# Shaping a nanobody against SKIP19

The target is SKIP19, an F-box protein from *Arabidopsis thaliana*. The site is a mostly helical surface where lysines and arginines lie beside a hydrophobic patch and a few acidic residues.

Target sequence: MASSSSPPAAMEVGESTNWTELPPELTSAILHRLGAIEILENAQKVCRSWRRVCKDPSMWRKIDMHNLGDLDDMDYNLEIMCRHAVDRSQGGLVDIGIWYFGTVDLLNYIAHRSSNLRSLRLIRCSQITDDGFVEAVVKLPLEELELSYCSFSVESLRVVGQCCLNMKTLKLNKHPQKENDDDALAIAETMPKLRHLQLCGNGLSDTGLNAILDNCSNLEHLDLRRCFNVNLVGDLQKRCFESVKVVRHPNDSIHDIDIGSSEDEDPYDFSDIDLMSGDDDFEGYYDFSGASDFSDYDQFDF

Starting nanobody: QVQLQESGGGLVQAGGSLRLSCAASGYDFDYYAMGWYRQAPGKEREFVATISSGGSTYYADSVKGRFTISRDNAKNTVYLQMNSLKPEDTAVYYCAADWGSEYEDYDYWGQGTQVTVSS

Co-folded model of the target and the binder:
């Protein structure tokens, strides 16, 4: 470390402010709330004390690469920035989220350097092939996987379920789909340990839902928002509420689903369905604390 | 993996010149600040020069006017032109790189190249 030979006046400025006087633990608590882009572009440049905290590998156990998706307008390359963030973790990365810019090469970089990765979230990453995804992921000890608005095949999902034996959380979010049970059947077949399942916009039918309930006996949270081919009535409704602690219904608000930094939902899917409610769906009432907010459907307990 | 490889060191007489090169591999270093540091025997490593990603340069007082840092982003290479060398410039010279920062604790370091200036 070249502390005494540093370029000069910036070091002294940092020592003359409240920032240099904060205990490292308090600085760390403040900075843990920031995403990787904010840390690398801004926070690490504030003063020497903040830079020291930002370089600590413990700050990089979780990497959040959330961004607005306007990649052509940025002054920096997010893929290179992400690789730098992974380097700072020094192999300790356990959770990473990537919006838009993910590639097979980046995923392989992460997988080779992060043998303890438990949570992978890919949102709107359209450049990753099925083969590239599977190759990178099947050797990781994943317990949580999010694939939101990505175009992976059911065969890829099946292989991941067969290889990642401790999968506890799956978020597989899509724009509302035509009836198709393939994802549900793959999940039921390969992921019996699931506790949390989010299938926003999935094409599953009552048949697929029954398969999930048959095989995922540990399921605690089930999110069926925008699953418009499921009809939660009669025996199926009773089965769901008896088996699963928290159930989100096909017509429940989706305002809490992260769709990227632009705040743009797919307009045709979101507009078509929520036009009657207007702004209420965006203002949301609860986010996923869950509990009694299925009360919208209490009257179905007849 | 990121690697920095220095070259161009050697023995030179006082008043002479040397040009050091540092080739970066692994990533495009267009977005990185690059710098040179040196360490004489028995002394702490000290700052020599830095060049920002945008090309702004910064020098230690002891080398200002004699040394020039430059970069060639197409070759992922940073250079240190050292003129009017003095015996006091004798040291191992290290190349360093970091994301957008001129602070002294760079993330990536080279192995170093020896410069010896004889009187």
């Amino acid at each position: 470390m070249a502390s005494s030979s540093s370029p000069p006046a910036a070091m002294e400025v940092g020592e003359s402010t409240n920032w240099t006087e904060l205990p490292p633990e308090l600085t760390s608590a403040i900075l843990h709330r920031l995403g990787a882009i904010e840390i690398l572009e801004n926070a690490q440049k504030v003063c020497r004390s903040w830079r020291r905290v930002c370089k600590d590998p413990s700050m990089w156990r979780k990497i959040d690469m959330h961004n607005l998706g306007d990649l052509d307008d940025m002054d920096y390359n997010l893929e290179i920035m992400c690789r730098h963030a992974v380097d700072r973790s020094q192999g300790g990365l356990v959770d990473i989220g990537i919006w838009y810019f993910g590639t097979v090469d980046l995923l392989n970089y992460i997988a080779h350097r992060s043998s303890n990765l438990r949570s992978l979230r890919l949102i709107r990453c359209s450049q990753i092939t099925d083969d590239g995804f599977v190759e990178a992921v099947v050797k990781l000890p994943l317990e949580e996987l999010e694939l939101s608005y990505c175009s992976f095949s059911v065969e890829s999902l099946r292989v991941v379920g067969q290889c990642c034996l401790n999968m506890k959380t799956l978020k597989l979010n899509k724009h509302p789909q035509k009836e198709n049970d393939d994802d549900a059947l793959a999940i039921a077949e390969t992921m019996p340990k699931l506790r949390h399942l989010q299938l926003c916009g999935n094409g599953l039918s009552d048949t697929g839902l029954n398969a999930i309930l048959d095989n995922c006996s540990n399921l605690e949270h089930l999110d069926l928002r925008r699953c418009f081919n499921v009809n939660l009535v009669g025996d199926l409704q009773k089965r769901c509420f008896e088996s699963v602690k928290v159930v989100r219904h096909p017509n429940d608000s989706i305002h809490d689903i992260d769709i990227g930094s632009s705040e743009d939902e797919d307009p045709y899917d979101f507009s078509d369905i929520d036009l009657m409610s207007g702004d209420d769906d965006f203002e949301g009432y609860y986010d996923f604390s869950g509990a009694s907010d299925f009360s919208d459907y209490d009257q179905f307990d007849f | 993996q990121v690697q920095l490889q220095e070259s161009g060191g050697g023995l030179v007489q006082a008043g002479g010149s040397l040009r050091l090169s540092c080739a970066a591999s692994g990533y495009d270093f267009d977005y990185y600040a690059m710098g040179w540091y040196r360490q004489a025997p028995g002394k702490e490593r000290e700052f020599v020069a830095t060049i920002s990603s945008g090309g702004s340069t910064y020098y230690a007082d002891s080398v200002k006017g004699r040394f020039t840092i430059s970069r060639d982003n197409a070759k992922n290479t940073v250079y240190l032109q050292m003129n009017s060398l003095k015996p006091e410039d004798t040291a191992v010279y290290y190349c360093a790189a970091d994301w957008g920062s001129e602070y002294e604790d760079y993330d990536y370091w080279g192995q170093g190249t020896q410069v010896t200036v004889s009187s």

All structures and outcomes here are predicted by a model, and none comes from experiment. Residues are numbered sequentially along each chain, not by an antibody scheme.

## Y27K, W99Q, E104H

Binder Tyr27 in CDR1 rests against target Arg83. In CDR3, Trp99 contacts target Leu40, Ile80, Met81 and His84 and hydrogen-bonds to Glu41 and Gln44, while binder Glu104 pairs with target Arg48. What happens when they become lysine, glutamine and histidine?

Predicted affinity decreases, and the starting nanobody remains the working design. The mutant cannot be placed reliably. Losing the tryptophan's broad hydrophobic surface is a plausible cause, but that swap is not tested alone.

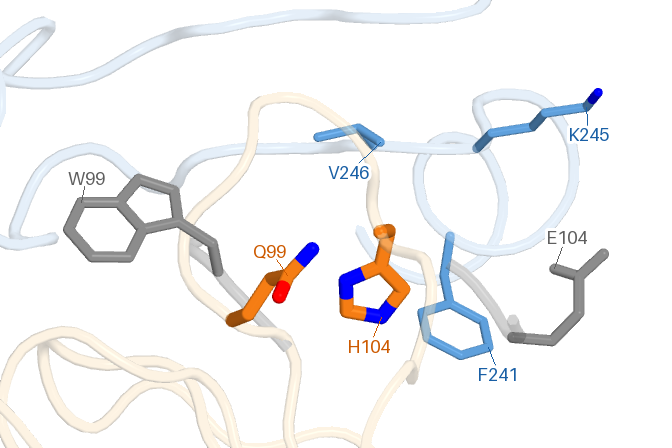
W99Q and E104H near target Phe241, Lys245 and Val246, with the old binder overlaid on the new pose, old side chains gray, new ones orange and target residues blue. Here and below, any dashes link polar atoms that lie close in one sampled model; the text counts only contacts that most of the models share.

## Y27M, Y58V, Y103A, D105E

Binder Tyr27 touches target Arg83, and Tyr58 in CDR2 has no stable partner. In CDR3, Tyr103 lies against target Lys45 and Arg51, and Asp105 engages target Arg51 and Lys55. How does swapping all four fare?

The calculation rates it about level, so the working design stays. The mutant's pose is uncertain, leaving no contacts to explain the result.

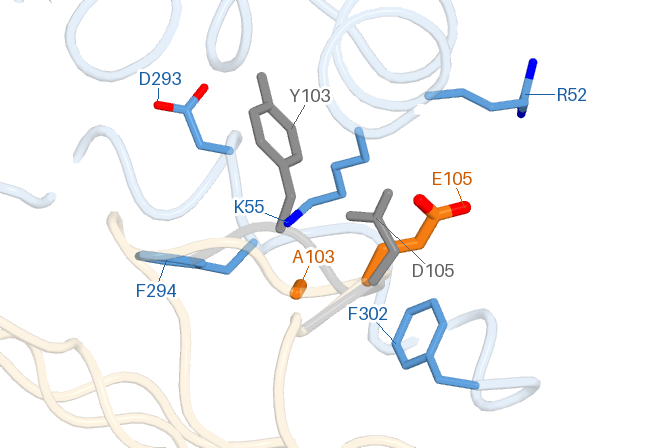
Y103A and D105E near target Arg52, Lys55 and Phe294, with the old binder overlaid on the new pose.

## Y27R, D28E, G100D, E102S

Binder Tyr27 leans on target Arg83, and its neighbor Asp28 grazes target Ile80. In CDR3, Gly100 brushes target Lys45 and Glu102 has no lasting contact. What does redistributing charge across these loops do?

Predicted affinity increases greatly, and this mutant becomes the working design. Binder Arg27 lies along target Ile80 and Arg83, forms a salt bridge with Asp87 and hydrogen-bonds to Tyr109. Binder Asp100 settles against target Lys45, although the binder's Trp99 loses its backbone bond to target Gln44. Arginine's long stem and charged tip seem suited to this mixed surface, but the gain belongs to all four swaps together.

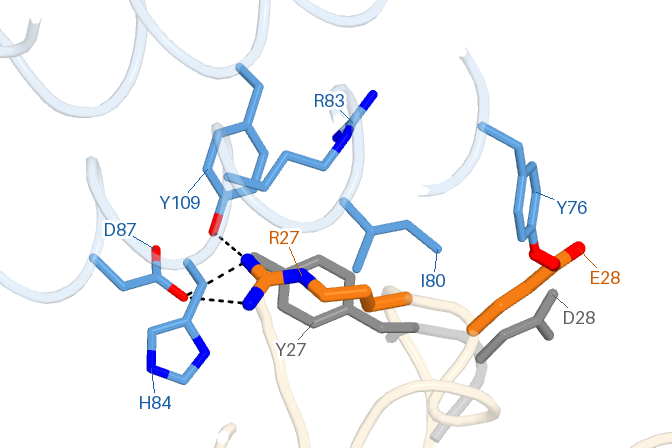
Y27R and D28E with target Ile80, Arg83, Asp87 and Tyr109.

## S53R, S102A

Binder Ser53 in CDR2 has no steady partner, and binder Ser102 only skims target Lys45. Do arginine and alanine change anything?

Predicted affinity is essentially unchanged, and neither swap is kept. Binder Arg53 forms salt bridges with target Glu41 and Asp75, while binder Asp107 loses its packing against target Arg88. New ion pairs may only repay the cost of shedding water.

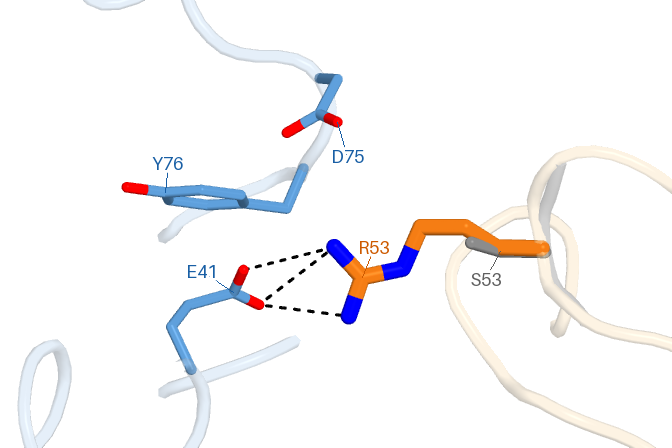
S53R with target Glu41, Asp75 and Tyr76, with the old binder overlaid on the new pose.

## S53R, S102P, Y106F

Again binder Ser53 is free and Ser102 skims target Lys45, while Tyr106 in CDR3 grazes target Lys55. What about arginine, proline and phenylalanine?

This mutant is favored by the calculation, and all three swaps carry forward. Binder Arg53 pairs with target Glu41, despite sitting near the like charge of Lys45. Binder Pro102 rests on that lysine, and Phe106 lightly touches target Arg51 and Lys55. Proline may stiffen CDR3 in a useful shape, though its effect is not isolated.

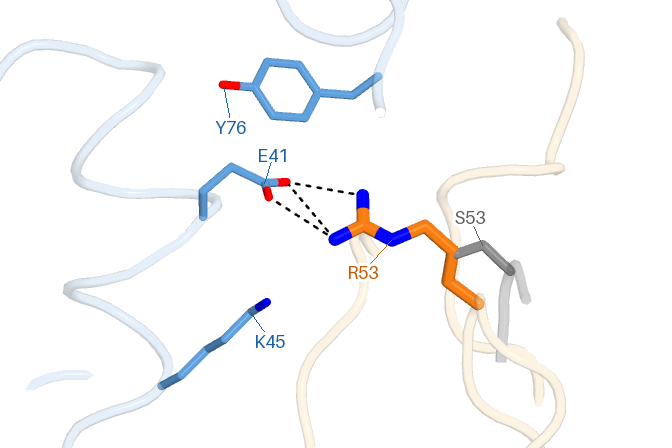
S53R with target Glu41, Lys45 and Tyr76.

## S101T

Binder Ser101 in CDR3 makes glancing contact with target Gln44, Lys45 and Arg51. Does an added methyl group matter?

The swap is predicted to be tolerated, without gain, and is not adopted. Binder Thr101 presses against target Arg51 and hydrogen-bonds to it. Either small hydroxyl side chain apparently serves.

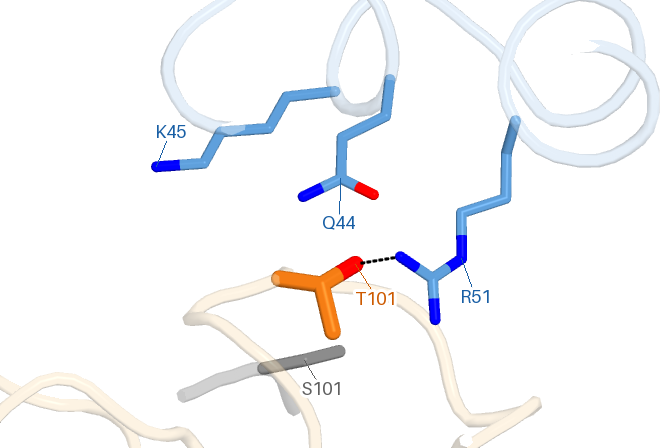
S101T with target Gln44, Lys45 and Arg51.

## Y58N, S101T, E104G

On the binder, Tyr58 is unengaged, Ser101 brushes target Arg51, and Glu104 forms a salt bridge with target Arg48. What follows from swapping them together?

Predicted affinity holds about steady, and the working design stands. Binder Thr101 and the Gly104 backbone hydrogen-bond to target Arg51, while binder Asn58 stays free. Binder Asp105 loses its salt bridge to that arginine, but Asp100 gains one to target Lys45, so gains and losses may cancel.

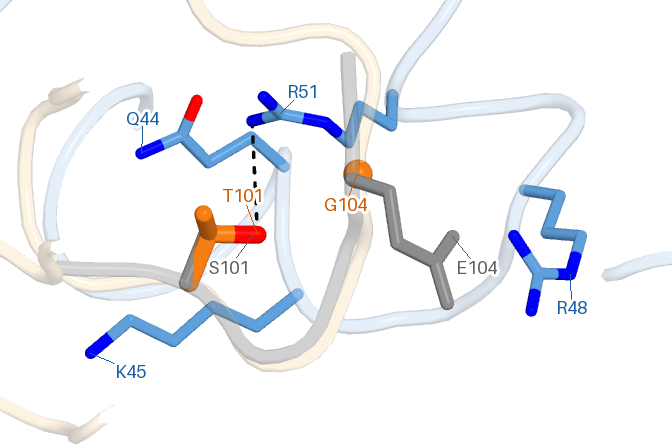
S101T and E104G with target Gln44, Lys45, Arg48 and Arg51.

## D30K

Binder Asp30 in CDR1 makes no consistent contact. Does reversing its charge register?

The calculation is indifferent, and the swap is dropped. Lysine also finds no partner, which probably explains the tolerance.

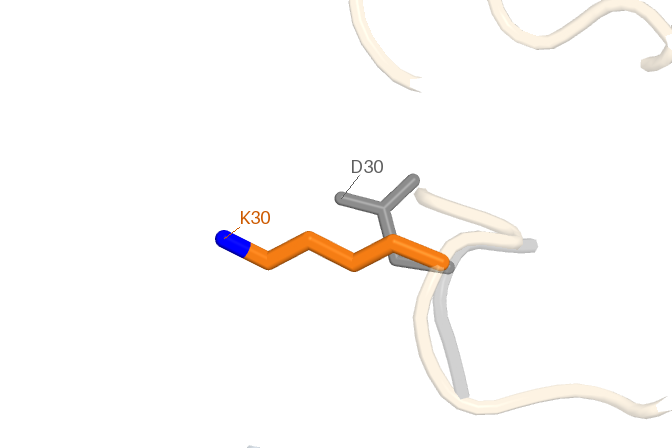
D30K, with no target residue close enough to draw.

## Y58N, P102A, F106Y

On the binder, Tyr58 is free, Pro102 sits on target Lys45, and Phe106 grazes target Arg51 and Lys55. How do asparagine, alanine and tyrosine compare?

The mutant is disfavored by the calculation and set aside. Binder Ala102 loses contact, Tyr106 still only grazes, and Asp98 loses a salt bridge to target Lys55. Since Y58N is tolerated in an earlier combination, the loss likely traces to binder position 102, 106 or both.

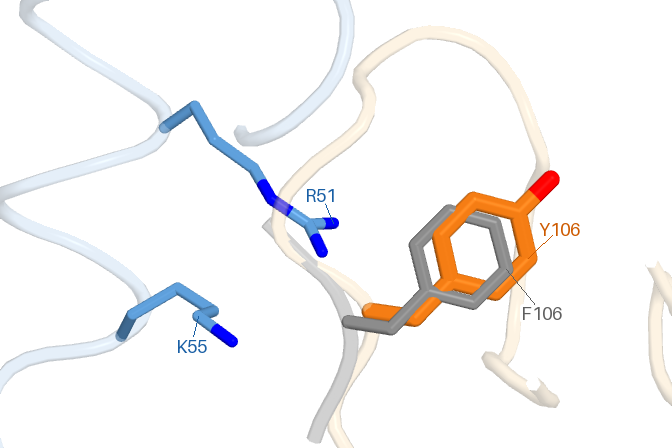
F106Y with target Arg51 and Lys55.

## E104T

Binder Glu104 pairs with target Arg48. What if a short, neutral threonine replaces it?

Predicted affinity barely moves, so glutamate stays. Threonine only brushes that arginine, but binder Asp105 picks up a salt bridge to it, perhaps compensating.

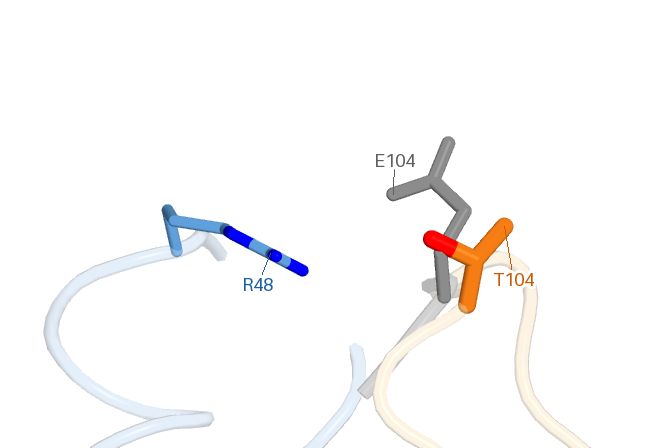
E104T with target Arg48.

## G26E, E104G

Binder Gly26 in CDR1 has no stable contact, while binder Glu104 still pairs with target Arg48. What comes of exchanging their residues?

Predicted affinity increases slightly, and both swaps join the working design. Binder Glu26 forms a salt bridge with target Arg83 and lies against Tyr109, while binder Gly104 makes no steady contact. The negative charge may be more useful in CDR1, though neither swap is tested alone.

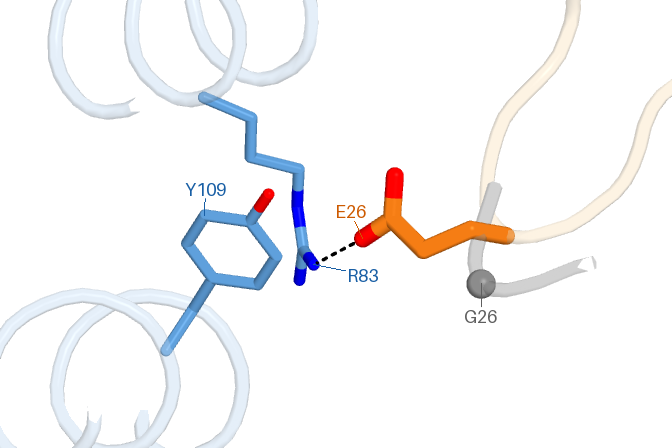
G26E with target Arg83 and Tyr109.

## Y58M

Binder Tyr58 still lacks a regular partner. Does flexible methionine behave differently?

The swap is predicted to be neutral and is not retained. Methionine makes no lasting contact either, suggesting that this position contributes little.

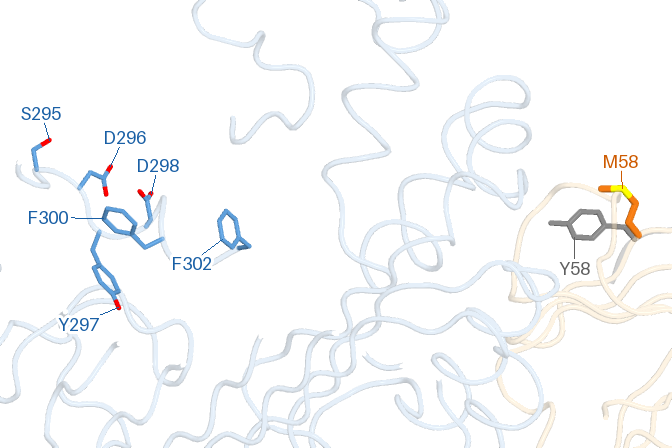
Y58M with target Tyr297, Phe300 and Phe302.

## Y58N, S101T

Binder Ser101 now hydrogen-bonds to target Arg51, and binder Tyr58 remains free. How do asparagine and threonine fare in this setting?

The calculation shows no real preference, leaving the working design in place. The pose shifts: binder Thr101 rests against target Arg51, and binder Tyr103 hydrogen-bonds to the backbone of target Cys47. This looks like an even trade.

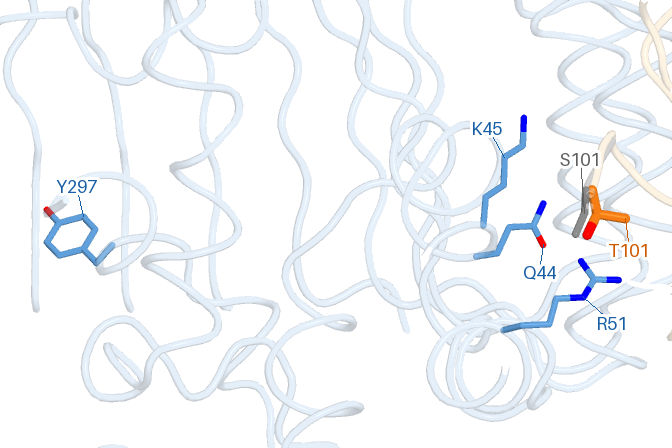
S101T with target Gln44, Lys45, Arg51 and Tyr297.

## S52I, D98W

Binder Ser52 in CDR2 has no steady contact. Asp98 in CDR3 forms salt bridges with target Arg51, Lys55 and Arg88 and hydrogen-bonds to His84. What do larger, hydrophobic side chains do here?

They are predicted to be severely damaging and are discarded. No dependable pose emerges. Tryptophan probably removes charge pairing and crowds the basic cluster, although isoleucine may contribute.

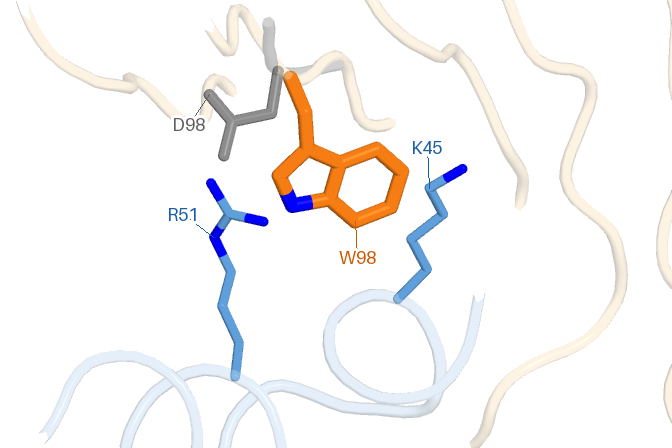
D98W with target Lys45 and Arg51, with the old binder overlaid on the new pose.

## The resulting design

The best design overall carries G26E, Y27R, D28E, S53R, G100D, E102P, E104G and Y106F. The calculation strongly favors it over the start and models its interface confidently.

Final sequence: QVQLQESGGGLVQAGGSLRLSCAASEREFDYYAMGWYRQAPGKEREFVATISRGGSTYYADSVKGRFTISRDNAKNTVYLQMNSLKPEDTAVYYCAADWDSPYGDFDYWGQGTQVTVSS

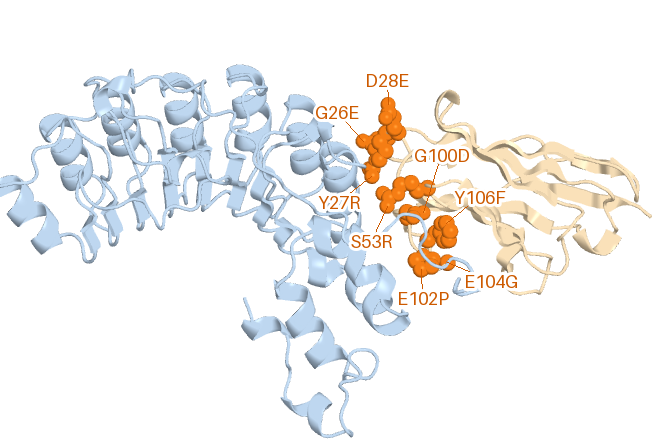
The whole final complex, with the target pale blue, the binder pale orange and side chains that differ from the start as orange spheres.

## What SKIP19 wants from a binder

The predictions favor an acidic CDR3, with binder Asp98, Asp105 and Asp107 facing target Arg51, Lys55 and Arg88. Beside them, the binder's aromatic Tyr31, Tyr32, Trp99 and Tyr108 cover the patch around target Ile80 and His84. These roles rest mainly on modelled contacts.

The favored combinations add complementary charges: binder Glu26 to target Arg83, binder Arg27 to target Asp87, and binder Arg53 to target Glu41. They also include Pro102 with Phe106 in CDR3. Binder positions 30, 58, 101 and 104 appear permissive, and an extra salt bridge does not guarantee a predicted gain.

The predictions argue against combinations that put hydrophobic bulk at binder position 98, strip the aromatic ring from 99, or replace Pro102 and Phe106 together.